Client: The target is a VRR-NUC domain-containing protein: MTLEQKIQNDIMVAMARHGCTVFRSNAGTVQTKFGTVIKLAPKGWPDITGFRHSDGKIILIEVKNETGKLRKDQIKFQKFIENKPVLYGVCRSVEDAIGLIESN

The starting nanobody, numbered sequentially along its chain, is: QVQLQESGGGLVQAGDSLRLSCAASGRTSNIFAMGWFRQAPGKEREFVAASIFRNFYADSVKGRFTISRNNAKNTVYLQMNSLKPEDTAVYYCVASVLYDMRGPYDEEYYNYWGQGTQVTVSS

Predicted complex (target, then binder):
């Protein structure tokens, strides 16, 4: 398990304990053994998707380690989402994620 | 969408204090971070301070500068004490709509920039 995967797991546990329902989200496409293409979330979609129970706000969390930066497709996603009424953030710890949902 | 207006710059002597203000207008409900960059003549812009729900400072200003924020007025302040000639620069108010606790130091993190206010510190 990578450091980012551990951070992501810890964030998901914390979100569930703080009045949210969240799940892991995968972006892009996969191809089945039979050649079928399955389209997942759009490129740049964050690692964690869910909602806050108190008001129904969508939660979108991009997980990075301490030094990680957004990739090009993630930057494009961020610019697309920045004016939408959702909770979007780059979170590098459980503290970051709790701050996102409690400070907004 | 967001406009930033700086005020409070001027000419002062070394050792003096100044307080910069920056008011945000427009679509301000999305602002996560407000802060300050500065650019001295012939130098690259550099981070000075930022406020989210905690404060961040460049090492060169720690202990001398204090950032504060009034969210009800969408205004950020920079109290600059013990000013030095090296603090002479154009000071830019900045704002970001991106939540990232590492991002405040990086120019590219900030979506909105003011026009700048001149601070000149004479010896």
């Amino acid at each position: 398990m990578t450091l980012e995967q551990k951070i992501q797991n810890d964030i998901m546990v914390a979100m569930a304990r703080h009045g949210c329902t969240v799940f892991r989200s995968n972006a892009g496409t996969v191809q089945t053994k039979f050649g079928t293409v399955i389209k997942l979330a759009p490129k740049g979609w964050p690692d964690i998707t869910g909602f806050r129970h108190s008001d129904g706000k969508i939660i979108l969390i991009e997980v990075k380690n301490e030094t990680g930066k957004l990739r090009k497709d993630q930057i494009k996603f961020q610019k697309f989402i920045e004016n939408k009424p959702v909770l979007y953030g780059v979170c590098r710890s459980v503290e970051d994620a709790i701050g996102l949902i409690e400070s907004n | 969408q967001v406009q930033l207006q700086e005020s409070g710059g001027g000419l002062v002597q070394a050792g003096d204090s100044l307080r910069l203000s920056c008011a945000a207008s427009g679509r301000t409900s999305n602002i996560f971070a407000m802060g300050w960059f500065r650019q001295a003549p012939g130098k690259e812009r550099e981070f000075v301070a930022a406020s989210i729900f905690r404060n961040f400072y460049a090492d060169s200003v720690k202990g001398r500068f204090t950032i504060s924020r009034n969210n009800a007025k969408n205004t950020v302040y920079l109290q600059m004490n013990s000013l030095k000639p090296e603090d002479t620069a154009v000071y830019y108010c900045v704002a970001s709509v991106l939540y990232d606790m590492r991002g405040p130091y990086d120019e590219e993190y900030y979506n909105y920039w003011g026009q700048g206010t001149q601070v000149t510190v004479s010896s």

Consultant: Every structure here, and every gain, loss or neutral effect, is a computational estimate rather than a measurement.

Client: What does Y99R do in the binder's CDR3?

Consultant: It ranks worse than the starting design. Y99 packs against target G89, D96, G99 and L100, hydrogen bonds to the backbone of D96 and L100, and pairs its own backbone with target V90. With arginine, the binder cannot be placed reliably. A flexible, charged chain probably substitutes poorly for a flat ring lying between a strand and a helix.

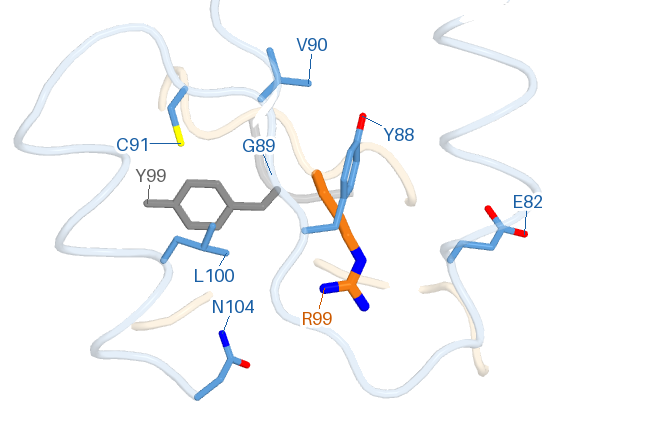
Y99R is shown with the old side chain gray, the new one orange and target residues blue, including G89, V90 and L100. These views use one predicted model apiece and draw its polar contacts as dashes; the text goes by what most predictions agree on, which may be fewer bonds.

Client: And R102V, further along that loop?

Consultant: The predicted effect is negative. R102 rests against target R92, with its positive charge close to both R92 and K69. Valine would remove that repulsion, yet the binding mode becomes uncertain. The arginine's long, partly polar chain may contribute more than its charge costs.

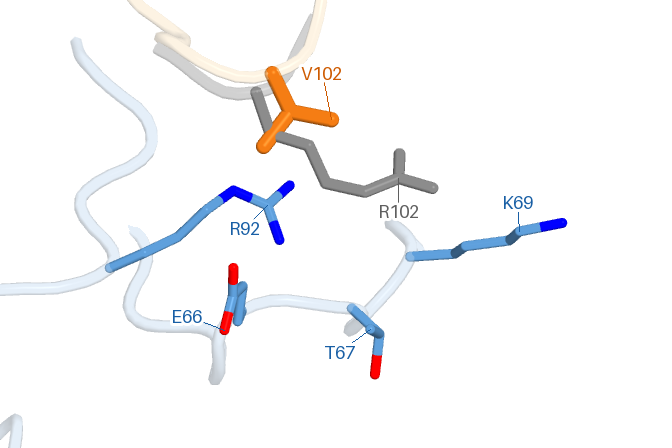
R102V is shown with target E66, K69 and R92.

Client: How does the binder fare with D100E?

Consultant: It is inferior by the score. D100 forms a salt bridge with target R92 and packs against V90. Glutamate keeps the charge but adds a methylene, and no dependable arrangement emerges. I infer that the acid's reach matters as well as its charge.

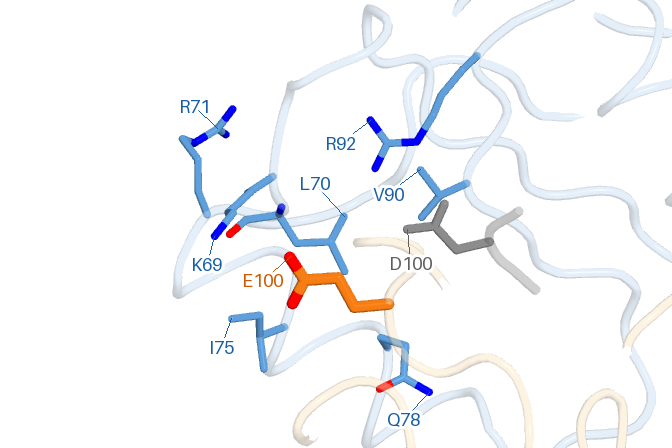
D100E is laid onto the earlier design's pose, with target Q78, V90 and R92.

Client: What about D100M at the same position?

Consultant: That change is expected to reduce affinity. Methionine could in principle lie against target V90, but it cannot replace the salt bridge to R92. The modelled placement is unreliable, so the starting design stays.

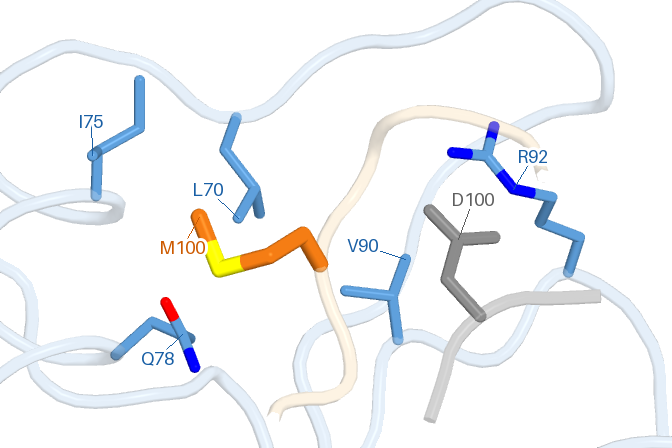
D100M is overlaid on the earlier design's pose, with target L70, V90 and R92.

Client: How does the round with R102W go?

Consultant: It is predicted to destabilize the complex. Tryptophan offers a broad ring where arginine lies against target R92, but it yields no trustworthy pose. Since small and large hydrophobic replacements both lose, relieving the charge repulsion seems insufficient here.

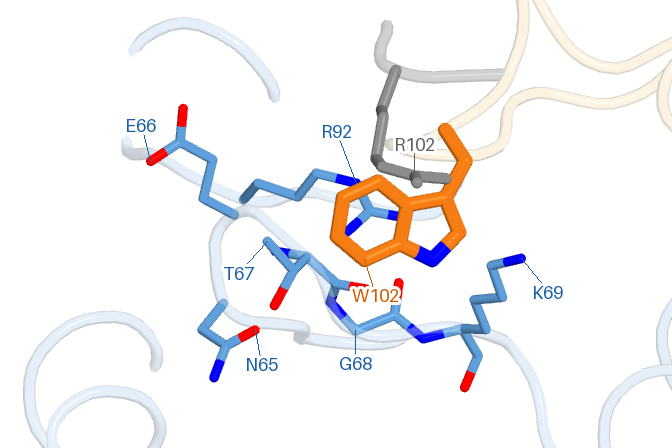
R102W is laid onto the earlier design's pose, with target E66, K69 and R92.

Client: What happens with L98D, also in CDR3?

Consultant: The design ranks worse. L98 packs against target Q78 and Y88, and with aspartate the docking is unresolved. The change gives up nonpolar surface and brings a charge near target E82, either of which could be responsible.

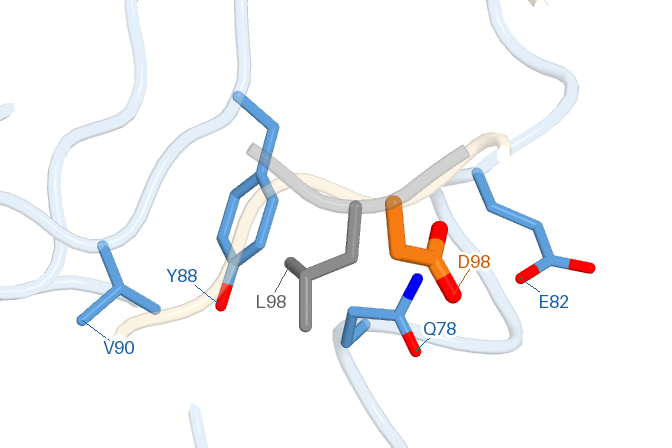
L98D is overlaid on the earlier design's pose, with target Q78, E82 and Y88.

Client: And F53G in the binder's CDR2?

Consultant: The predicted effect is positive, making this the best design so far. F53 leans on target S103, while glycine makes no consistent contact. Elsewhere, binder R102 gains a salt bridge with target E66. Removing the ring may let the binder settle differently, though the local contacts alone do not explain the gain.

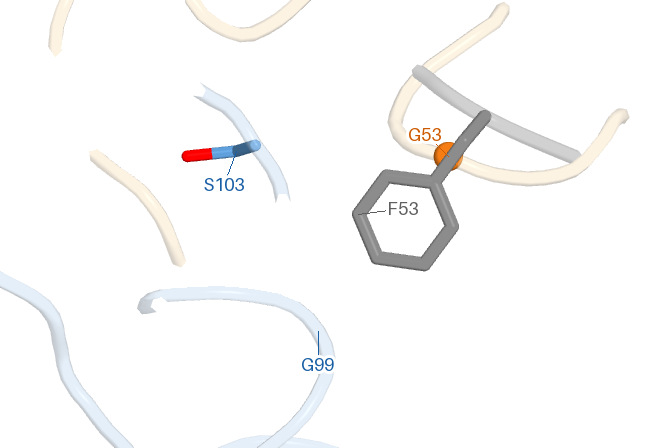
F53G is shown with target G99 and S103.

Client: With G53 carried forward, what does D100Y do?

Consultant: It is far inferior by the score. The aspartate's salt bridge to target R92 and its fit against V90 give way to an uncertain pose. Tyrosine is neutral and much bulkier, so it probably fails on both charge and size.

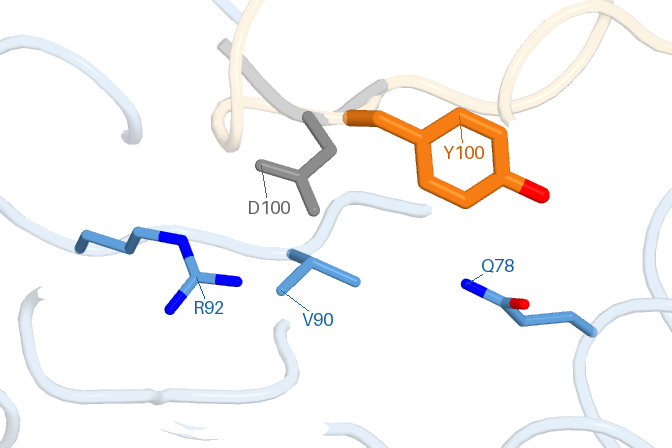
D100Y is shown with target Q78, V90 and R92.

Client: What about F32Y in the binder's CDR1?

Consultant: This change is expected to enhance affinity greatly, and it joins G53 in the best design so far. F32 touches target N104 in the starting model but has no lasting contact once G53 is present. Y32 hydrogen bonds to the backbone of target Y88 and packs against L100. The added hydroxyl plausibly gives the ring a place to settle. The gain comes even though binder R102 loses its salt bridge to target E66.

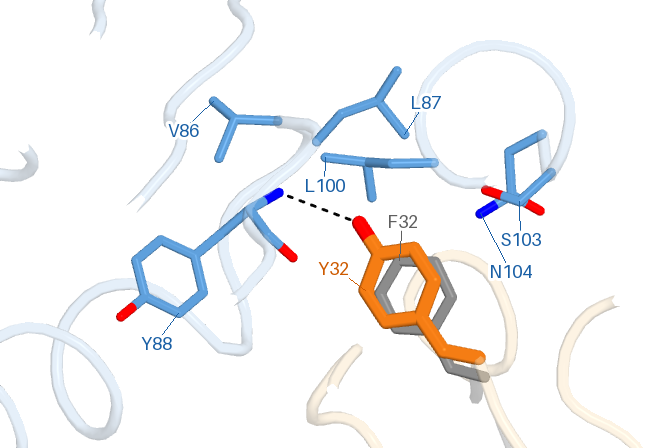
F32Y is shown with target Y88, L100 and N104.

Client: What follows from Y32L on that design?

Consultant: It ranks far worse. In place of the tyrosine's hydrogen bond to target Y88 and its packing on L100, there is no well-defined complex. Leucine is hydrophobic too, but it lacks the reach, flat ring and hydroxyl that seem useful here.

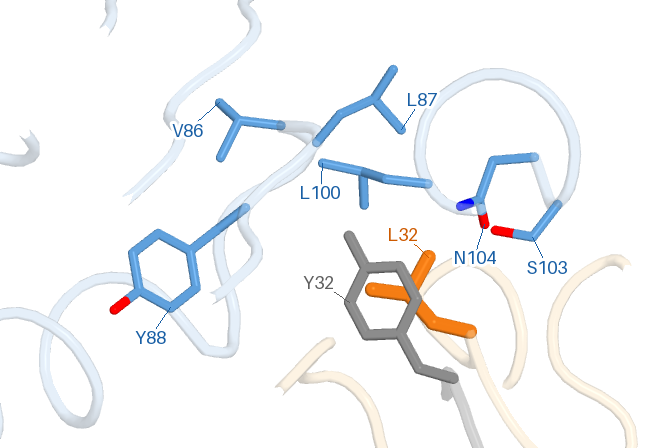
Y32L is shown with target L87, Y88 and L100.

Client: How about V97K, back in CDR3?

Consultant: It is predicted to stabilize the complex, so the best design so far now carries G53, Y32 and K97. Valine only packs against target E82. Lysine keeps that contact and hydrogen bonds to target N83, while its backbone bonds to Q78. A longer side chain with a polar tip appears to suit this polar helix end. The nearby negative charge may help, although no salt bridge with E82 is modelled.

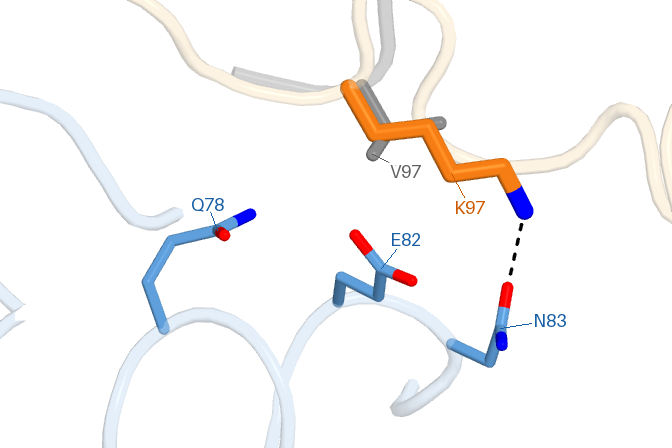
V97K is shown with target Q78, E82 and N83.

Client: What does D100A do in that background?

Consultant: The predicted effect is strongly negative. Alanine cannot bridge to target R92, offers less surface to V90, and leaves the binder's position in doubt. Because it is small, crowding cannot explain all the losses at this position. Together, the four replacements suggest a need for a short, negatively charged side chain.

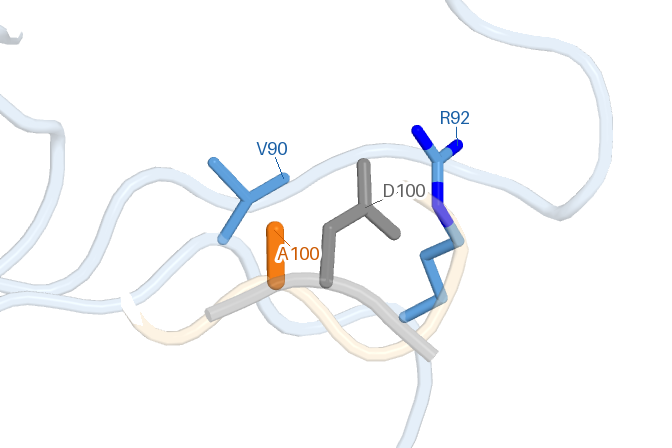
D100A is shown with target V90 and R92.

Client: And Y32L, now that K97 is present?

Consultant: It is far inferior by the score. In this background Y32 packs against target L100 and S103, whereas leucine only grazes N104. Binder K97 also loses its backbone hydrogen bond to target Q78, which suggests that the tyrosine helps seat CDR3. The bond to target Y88 is not seen in the best design so far, so it is unlikely to be the tyrosine's whole contribution.

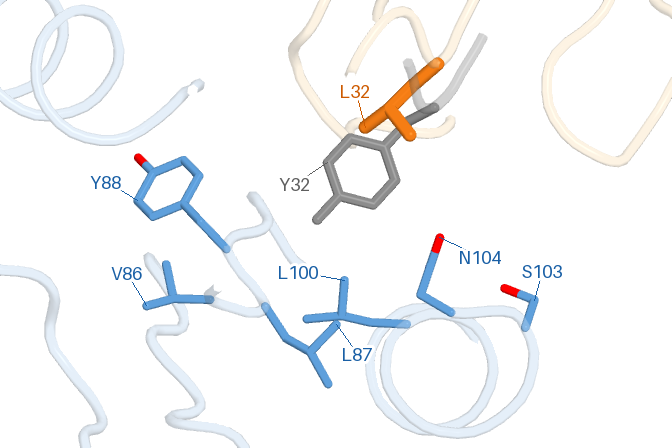
Y32L is shown with target L100, S103 and N104.

Client: How does Y99R behave alongside G53, Y32 and K97?

Consultant: It is expected to reduce affinity sharply. Y99 still packs on target G89, D96, G99 and L100 and makes the same hydrogen bonds, while the arginine variant has no reliable pose. The improvements elsewhere apparently cannot make up for this tyrosine.

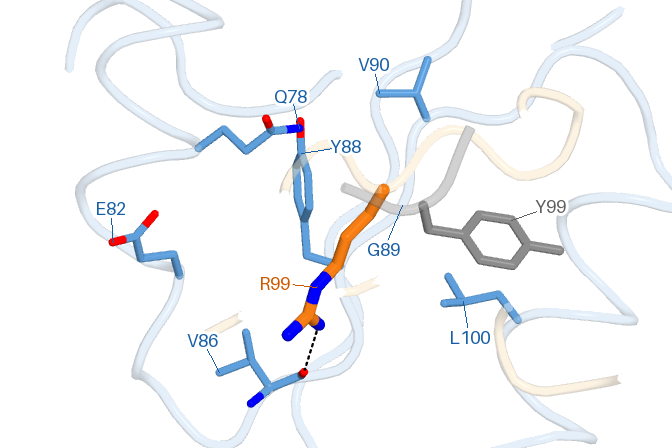
Y99R is shown with target Y88, G89, V90 and L100.

Client: What about Y99L?

Consultant: The design ranks far worse, and its docking is unclear. Leucine keeps some nonpolar bulk, but its side chain cannot hydrogen bond to the backbone of target D96 or L100. Target G89 and G99 have no side chains, which probably leaves room suited to a flat ring. These variants do not separate the ring's role from the hydroxyl's.

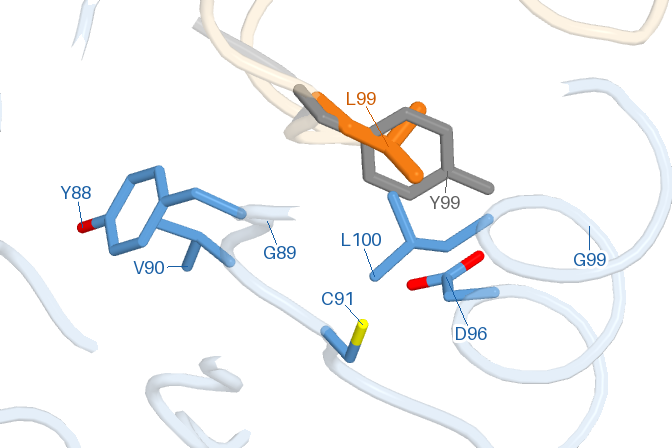
Y99L is shown with target G89, D96, G99 and L100.

Client: And Y112F, toward the end of the binder's CDR3?

Consultant: The predicted effect is neutral, so Y112 stays. The tyrosine only brushes target E82, and phenylalanine makes no persistent contact. A hydroxyl at the rim of the interface seems to matter little.

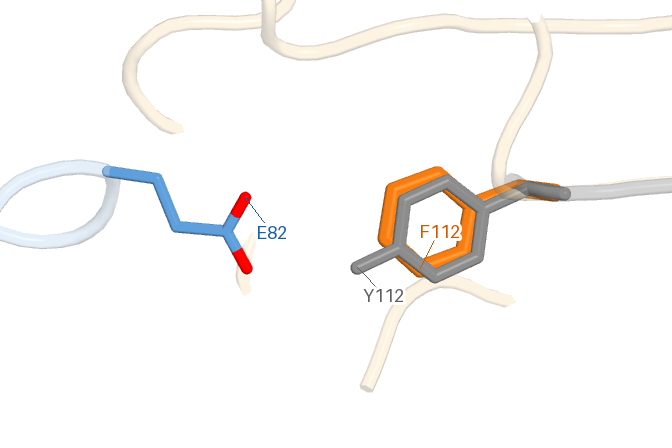
Y112F is shown with target E82.

Client: Which design comes out best overall?

Consultant: The one with F32Y/F53G/V97K, which ranks far better than the start and has a confidently predicted interface. Its sequence is: QVQLQESGGGLVQAGDSLRLSCAASGRTSNIYAMGWFRQAPGKEREFVAASIGRNFYADSVKGRFTISRNNAKNTVYLQMNSLKPEDTAVYYCVASKLYDMRGPYDEEYYNYWGQGTQVTVSS

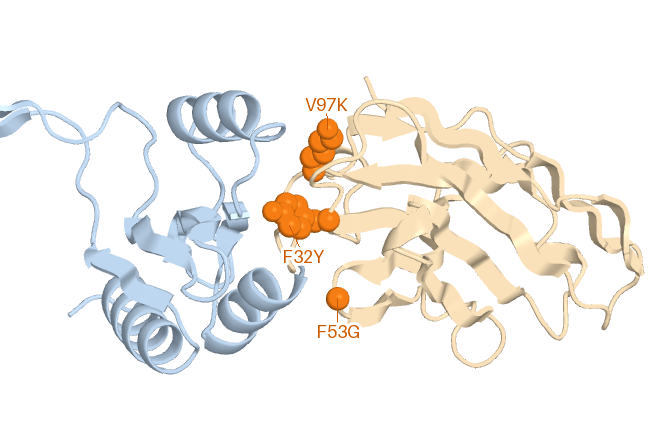
The whole final complex is shown with the target pale blue, the binder pale orange and the side chains that differ from the start as orange spheres.

Client: What does this target want from a binder?

Consultant: The predictions favor a CDR3 that pairs its backbone with the target's strand at V90 and covers the neighboring helices. They favor tyrosine at binder position 99, against target G89, D96, G99 and L100, and aspartate at 100, facing target R92. Leucine at 98 packs on target Q78, and lysine at 97 reaches E82 and N83. Arginine at 102 is preferred to valine or tryptophan despite the like charge nearby, and in the final model it bonds to the backbone of target E66.

Outside CDR3, they favor tyrosine at binder position 32, against target L100 and S103, and glycine over phenylalanine at 53. Binder N30 bonds to the backbone of target E82 and K84, M101 packs on target D96, and N111 bonds to target K79, but these three positions are untested.

The predictions argue against leucine in place of the tyrosine at 32 or 99, arginine at 99, aspartate at 98, and lengthening or neutralizing the acid at 100. Throughout, they favor matching a side chain's shape and reach to its site as well as its charge.